# Side-chain substitutions in a minibinder against a PTS EIIB domain

The target, a PTS EIIB type-4 domain-containing protein from Bacillota: MKNVFVRIDDRLLHGQVVVSWIPYLRAKEVVIADDEYANDEFISELIKSSGPEGVIVHVKTIDETAAYLSDDNQNKILVLLRSIEGIKKLIKKTKISSINIGGVGAAQGRKRYYNSIHLSDDELNILNDIANDNIYVEIRILPKDKAIIIKGN

The starting design, a minibinder of 86 residues: SKELTPEKIQLIETFAKFFKLDLIRLVKLFRKRLKEILDDYKAGKITGEQAIAKITKLIAQVRAGYPIIVRNNVRWWTDDILPQLN

Computed backbone of the complex, before any changes:
């Protein structure tokens, strides 16, 4: 996927994404791929208003995102998902070559894996399975950080 | 311990700016929707009872949106900003 960058960040579109990731990628579009928020008209409009000038922000279900990414698209697109379960669903519906992990908060059943990234055993197994399918999986919070690569089994 | 260099101060000011902008966006959306509801009432498109129900729903939407903004900015502080400050 040459114009698509996929990031897991449970904060979705926030100031760090605006000041670092969007300029670094030269993204012209951001797709918030989230079934809950896509079905909440108020939150969707709030999120759509939060992008920097010159960047179009979409809020779509995961199915709508897969369809959107399958269209012939000339723009550089940043795709933001809230969860590892969400990326698992997206991968089933469209071809993704790489995944960046930048925000997965503490929750019951999760253990700290690296810095602010917390993973359950099941979530780590999902990421390993994705890496085993020749998808590049990295933990990288800021563009300048060294990536920690999840290599699979 | 590390001192607050100009770069670190700029990082804190950027955080504060975007947190403020998120809150302003919530208030702006509230005001826009409220104006639309009242305009519909004044135009005779909805009754007063319908306008009150729509405003009540709008208040509930704002109440649900506010914690999301706060949580995401606090997590930006704790997870991203604070580690850069040491």
């Amino acid at each position: 996927m040459k114009n698509v960058f996929v990031r897991i960040d449970d904060r979705l579109l926030h100031g760090q994404v605006v000041v670092s990731w969007i300029p670094y990628l030269r993204a012209k579009e951001v797709v918030i791929a989230d079934d809950e928020y896509a079905n909440d008209e108020f939150i969707s409009e709030l999120i759509k208003s939060s992008g920097p000038e010159g960047v179009i922000v979409h809020v779509k279900t995961i199915d709508e995102t897969a369809a959107y990414l399958s269209d012939d698209n000339q723009n550089k697109i940043l795709v933001l998902l809230r969860s590892i379960e969400g990326i698992k669903k997206l991968i089933k519906k469209t071809k993704i070559s790489s995944i960046n992990i930048g925000g997965v908060g503490a929750a019951q059943g999760r253990k700290r894996y690296y810095n602010s990234i917390h993973l359950s055993d099941d979530e780590l197994n999902i990421l390993n399975d994705i890496a085993n399918d020749n998808i590049y999986v990295e933990i990288r919070i800021l563009p300048k950080d060294k990536a920690i690569i999840i290599k699979g089994n | 311990s590390k001192e607050l260099t100009p770069e670190k101060i700029q990082l804190i000011e950027t955080f504060a700016k975007f947190f403020k902008l998120d809150l302003i966006r919530l208030v702006k959306l509230f005001r826009k929707r409220l104006k639309e509801i009242l305009d519909d009432y004044k135009a005779g498109k909805i009754t007063g009872e319908q306008a009150i129900a729509k405003i009540t729903k709008l208040i509930a939407q704002v109440r649900a949106g506010y914690p999301i903004i706060v949580r995401n900015n606090v997590r930006w502080w704790t997870d991203d900003i604070l580690p850069q400050l040491n």

Let's begin with the site, which had two parts. One was a helical stretch of the target, with hydrophobic F42, I43 and L46 beside acidic E41 and E45. The binder's first helix lay along it. The other was a more polar region around target D10, R11 and Q16, with L142 nearby, which met the later turns of the binder's second helix.

Every structure and every change in binding here was computed, and none was measured. Each variant was compared with the working design, meaning the best design up to that point.

## L29->F, D79->G and D80->S

The predicted binding outlook for this trio was strongly negative. In the starting design, binder L29 rested against target F42, E45 and L46. On the binder's second helix, D79 touched target S116 and D80 formed a salt bridge with target R11. The variant could not be placed reliably on the target, so we cannot say which change mattered most.

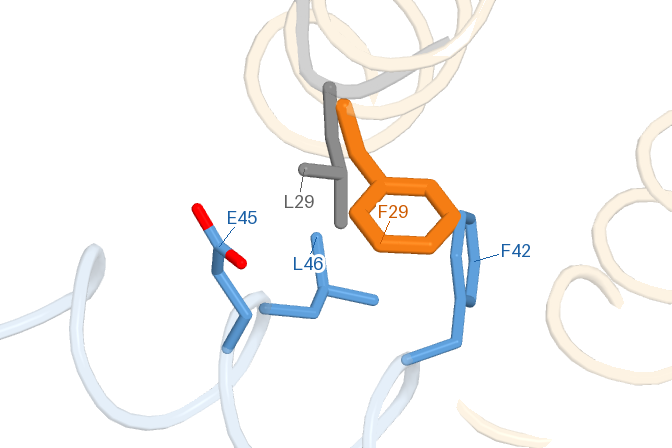
L29->F, laid onto the earlier design's pose, with the old side chain gray, the new one orange, and target F42, E45 and L46 blue. Here and below, any dashes link polar atoms that lie close in one sampled model; the text goes by what most predictions agree on, which may be fewer bonds.

## R71->L

Basically, R71->L pushed predicted binding nowhere. This second-helix arginine only grazed target Y37, and leucine found no lasting contact. Binder N72 lost its hydrogen bond to the backbone of target R11 at no evident cost, and the starting design stayed.

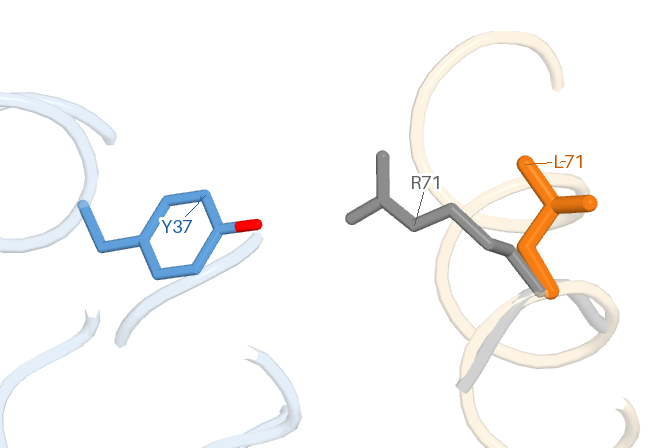
R71->L beside target Y37.

## L26->M, K32->N and N72->E

Together, these seemed to hurt predicted binding badly. Binder L26 had packed against target F42 and L46, binder K32 had paired with target E45, and binder N72 had bonded to the backbone of target R11. Asparagine cannot replace lysine's charge, but no trustworthy complex emerged to show whether that was the trouble.

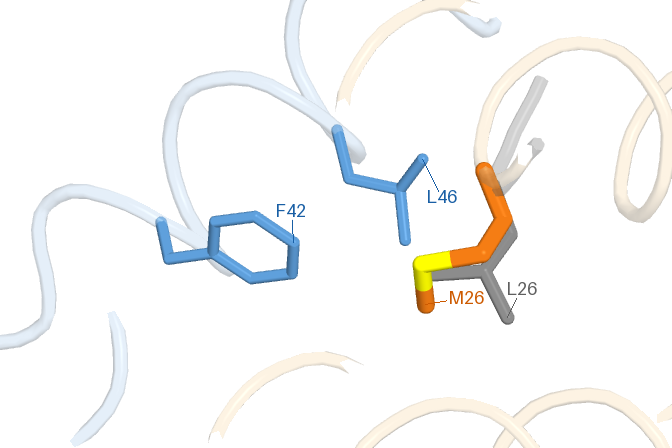
L26->M with target F42 and L46.

## D80->Y

The D80->Y variant showed reduced binding in the prediction. Tyrosine gave up the salt bridge to target R11 and leaned on target I141 and L142, while binder Q84 lost its contact with that leucine. The new packing was apparently a poor exchange for the charge pair.

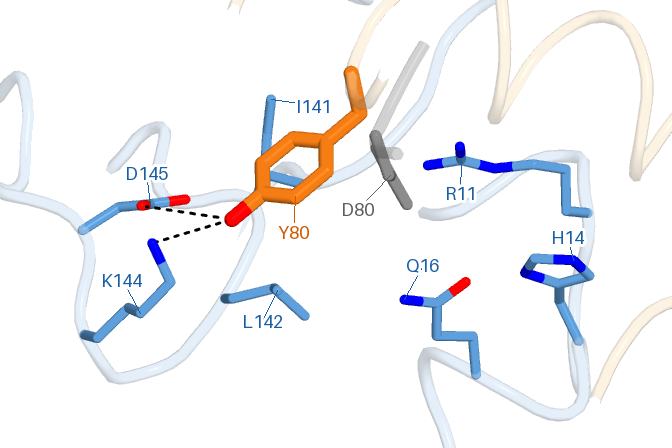
D80->Y among target residues including R11, I141 and L142.

## N72->D

For N72->D, the computed binding outlook was negative. Aspartate still lay against target R11, but the backbone hydrogen bond was gone. Since R71->L had shed that bond harmlessly, the added negative charge near target D10 may be the better explanation.

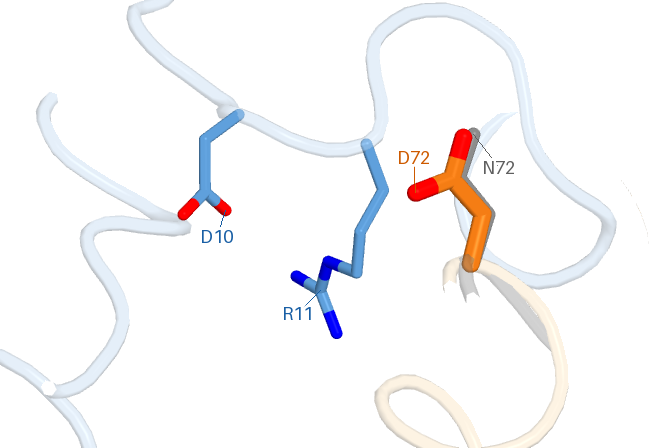
N72->D next to target D10 and R11.

## V62->L, I69->Q and I81->M

These substitutions pushed modelled binding sharply downward. The original residues, all on the binder's second helix, only brushed target F42, L46 and Q16, respectively. The variant had no dependable placement, and such light contacts do not explain so large a loss.

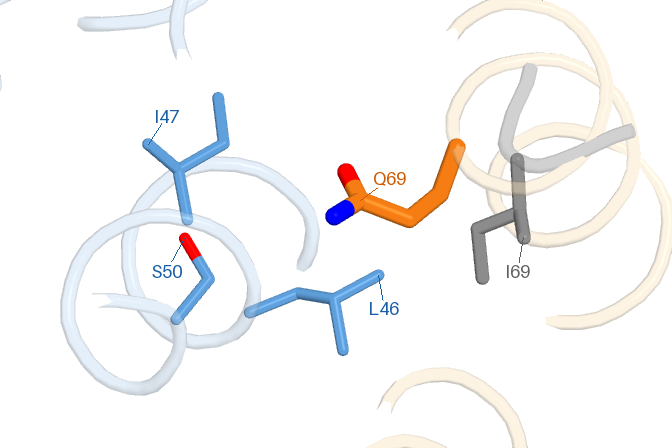
I69->Q near target L46, I47 and S50.

## L29->H

This single substitution seemed to do great harm to predicted binding. Leucine had sat against target F42, E45 and L46, and with histidine the binding arrangement became uncertain. Recall that the variant with phenylalanine here also fared badly, though it carried other changes. Both results would fit a spot that prefers an aliphatic side chain to a ring.

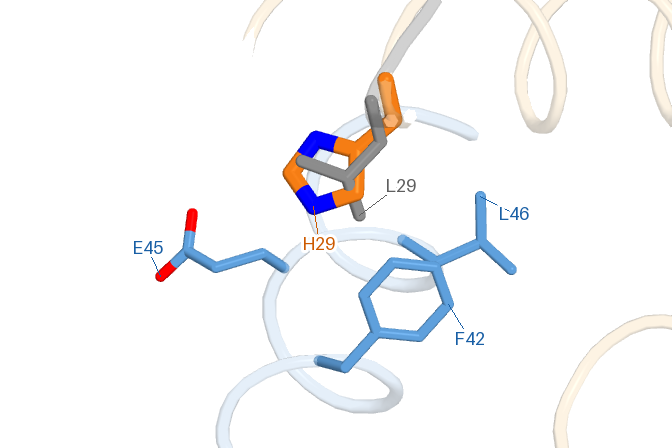
L29->H with target F42, E45 and L46.

## L26->Y

The L26->Y variant showed greatly reduced binding in the model. Tyrosine touched target F42 and L46 just as this first-helix leucine had, so the contacts alone give no reason. Perhaps a larger ring with a polar tip fitted that hydrophobic surface less comfortably.

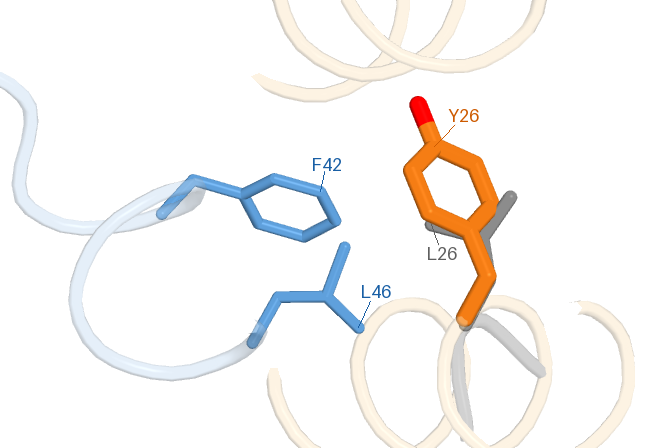
L26->Y beside target F42 and L46.

## G65->L

The predicted binding outlook for G65->L was positive. Glycine, on the second helix, had hardly reached target I43, whereas leucine packed against target F42 and I43. Binder R33 also settled against target F42, although binder R25 stopped packing against target S49 and binder N72 lost its backbone hydrogen bond. Covering more hydrophobic surface plausibly outweighed those losses. This variant became the working design.

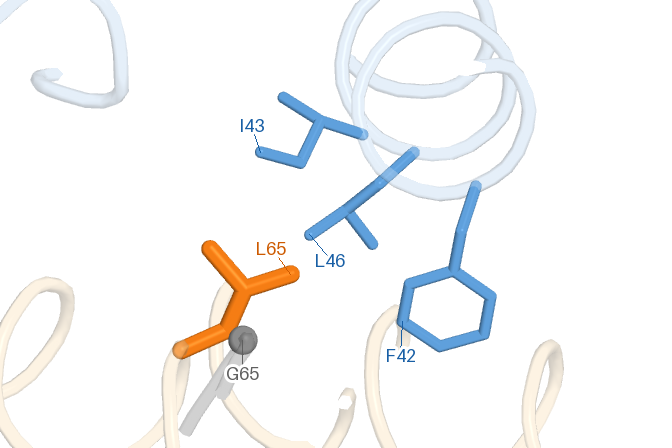
G65->L with target F42, I43 and L46.

## K17->L

In essence, K17->L left computed binding where it was. Neither lysine nor leucine kept in touch with the target from this first-helix position, which probably explains the indifference. The substitution was not carried forward.

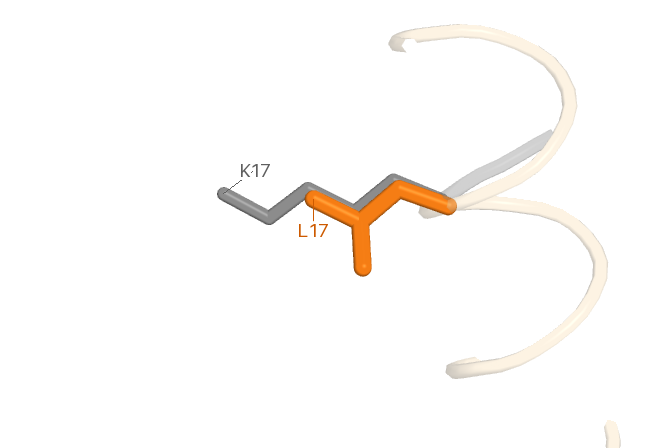
K17->L, with no target residue close enough to be drawn.

## D22->F, R33->S and W76->Y

This combination appeared to hurt predicted binding severely. Binder position 22, previously out of contact, now reached target H14 and S50. Tyrosine at binder 76 lay on target G15 and Q16, where tryptophan had lain on H14 and Q16. Serine at binder 33 gave up the salt bridges to target E41 and E45, and binder K32 lost its own pairing with E45. Leaving those acids unpartnered was a plausible cost, though no variant isolated it.

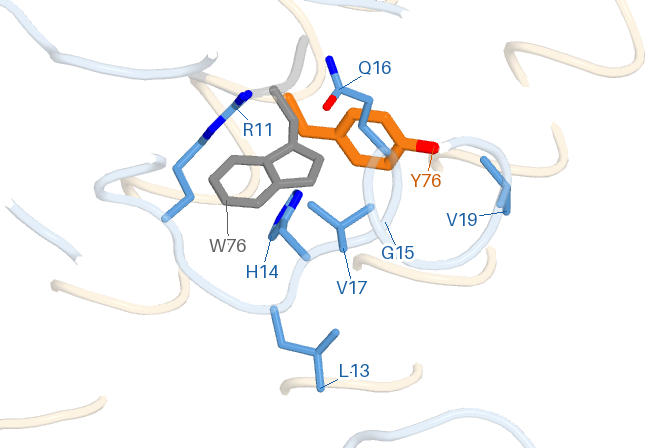
W76->Y among target residues including H14, G15 and Q16.

## D22->K, K32->H and D79->L

This variant showed much weaker predicted binding. The new lysine hydrogen-bonded to target S50, and leucine kept the aspartate's contact with target S116. Histidine, however, lost the salt bridge that binder K32 had made to target E45, and binder R33 let go of E45 too. Again a large drop accompanied an unpaired E45, which suggests a cause without proving one.

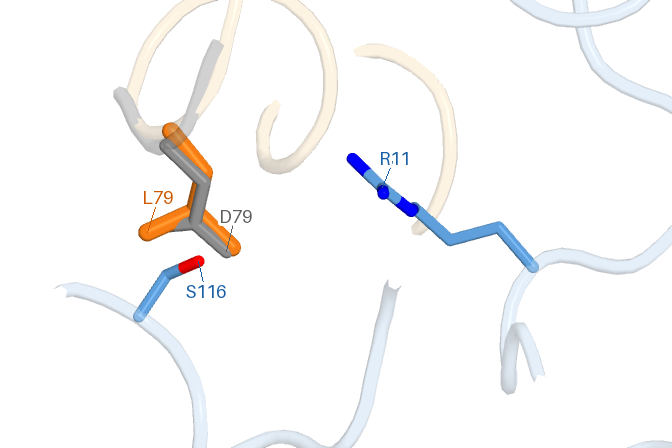
D79->L near target R11 and S116.

## T14->L, N72->Y and D80->N

Here the modelled binding outlook was very poor. Leucine gained a contact with target V19 that threonine had lacked, and tyrosine stayed against target R11 while bonding to the backbone of target D10. Neutral asparagine at binder 80 could not keep the salt bridge to R11. The whole binder also shifted, with its W76 leaving target H14 and its Q84 leaving target L142, so the blame cannot be assigned to one substitution.

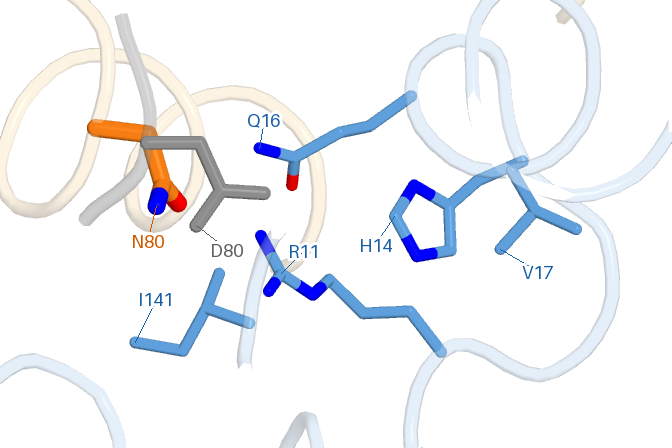
D80->N with target residues including R11, Q16 and I141.

## W76->Y

On its own, W76->Y pushed predicted binding downward. Tryptophan had covered target H14 and Q16, while tyrosine covered G15 and Q16, and the smaller ring probably filled this surface less well. The loss was milder than when D22->F and R33->S came along, implying that at least one of those had added harm.

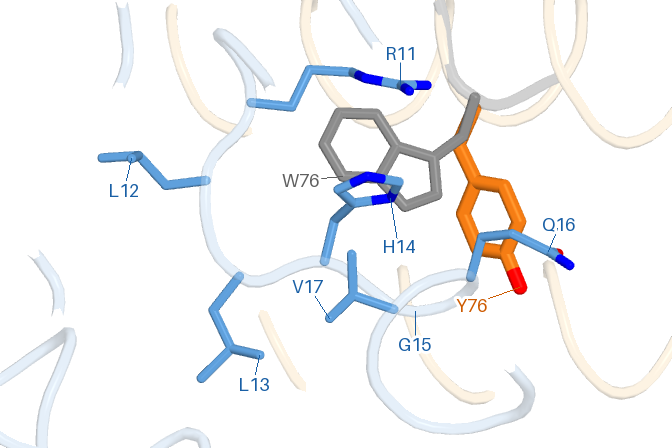
W76->Y beside target residues including R11, H14, G15 and Q16.

## R75->T, W76->S and I81->L

These second-helix substitutions seemed to hurt computed binding. Threonine still touched target R11 but lost the arginine's salt bridge to target D10. Serine traded tryptophan's packing for a hydrogen bond to R11, and leucine lost isoleucine's faint contact with target Q16. Removing binder R75 also took a like charge away from target R11, but any relief was evidently not enough.

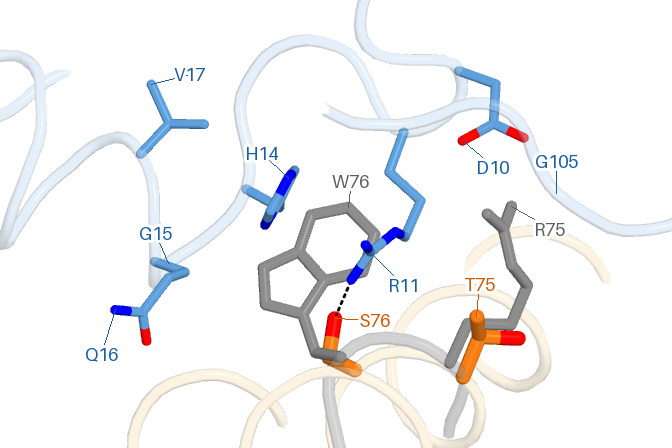
W76->S and R75->T among target residues including D10, R11, H14 and Q16.

## F18->V, L65->G and P67->K

This variant showed improved binding in the prediction and became the working design. Valine only skimmed target G15 and V19, where phenylalanine had packed. Binder 65 returned to glycine, giving up its packing on target F42 and I43, and neither residue at binder 67 held a target contact. Meanwhile, binder R25, V62 and I68 gained packing on target S49, F42 and Y37, respectively.

Why might that help? Proline lacks the backbone hydrogen that a helix uses for bonding, so replacing it may have let the second helix sit better. A smaller residue at binder 18 may also have eased the fit. The substitutions came together, so none can take the credit alone.

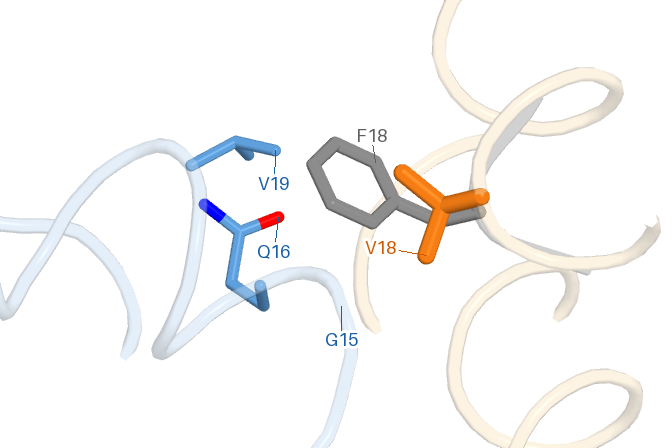
F18->V with target G15, Q16 and V19.

## G65->I

The expected effect of G65->I on binding was negative. Isoleucine reached target F42 and I43, as leucine had earlier, and binder R33 again met F42. But binder L26, V62 and I68 lost their packing on target L46, F42 and Y37, respectively. Bulk here may have been useful only in the earlier background, or isoleucine's branching near the backbone may have suited the spot less than leucine's shape.

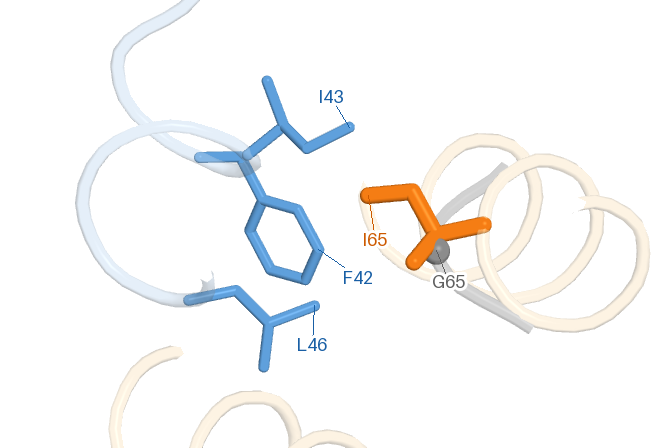
G65->I beside target F42, I43 and L46.

## D80->I

Put simply, D80->I moved predicted binding downward. Isoleucine kept a contact with target Q16 and added target I141, but the salt bridge to target R11 disappeared, and binder Q84 came off target L142. As with tyrosine, hydrophobic contact did not appear to replace what aspartate supplied.

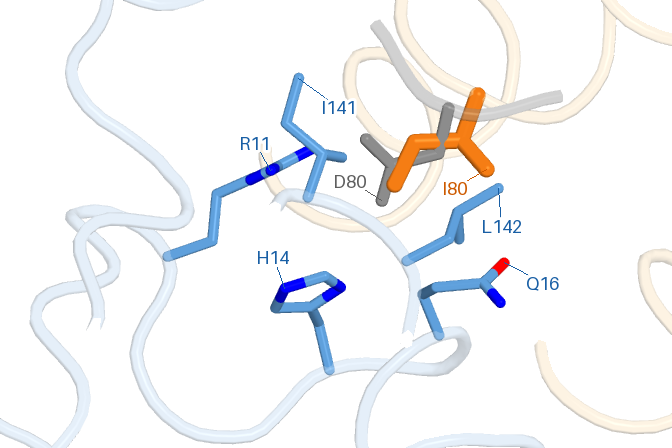
D80->I among target residues including R11, Q16, I141 and L142.

## V62->A

V62->A seemed not to matter for predicted binding. Valine had packed against target F42, and alanine scarcely reached it. Other binder residues still surrounded that ring, which may have made this contact dispensable. The working design kept its valine.

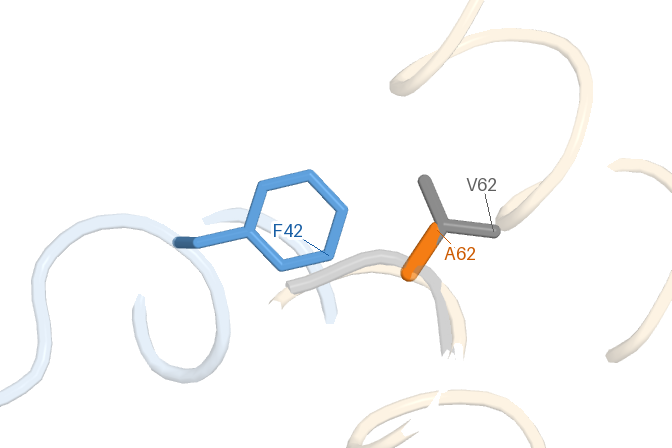
V62->A next to target F42.

## The resulting design and the target's preferences

The best design overall came from the variant with F18->V, L65->G and P67->K. Because position 65 had returned to glycine, it differed from the start only by F18->V and P67->K, yet its predicted binding was far better and its interface was modelled with confidence.

Its sequence: SKELTPEKIQLIETFAKVFKLDLIRLVKLFRKRLKEILDDYKAGKITGEQAIAKITKLIAQVRAGYKIIVRNNVRWWTDDILPQLN

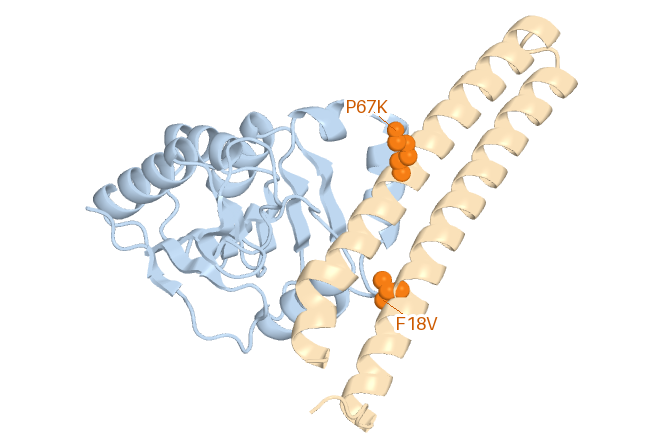
The whole final complex, with the target pale blue, the binder pale orange, and the side chains from F18->V and P67->K as orange spheres.

So what did this target want? On target F42 and L46, the predictions favored leucines at binder 26 and 29, with binder L58 and Q61 also against F42 and binder I68 on target Y37 and I43. Beside that patch, they favored keeping positive binder K32 and R33 opposite the target's glutamates, although that evidence came from combined substitutions. In the polar region, they favored tryptophan at binder 76 against target Q16, neutral asparagine at binder 72, and aspartate at binder 80 for target R11, with binder R75 retained opposite target D10.

The changes to avoid, by these predictions, were rings at binder 26 or 29, an acid at 72, a smaller side chain at 76, and loss of the charge at 80. Bulk at binder 65 depended on the residue or its background. Finally, the predictions favored valine at binder 18 together with lysine in place of the helical proline at 67, a pairing that left the salt bridges and the leucine contacts intact.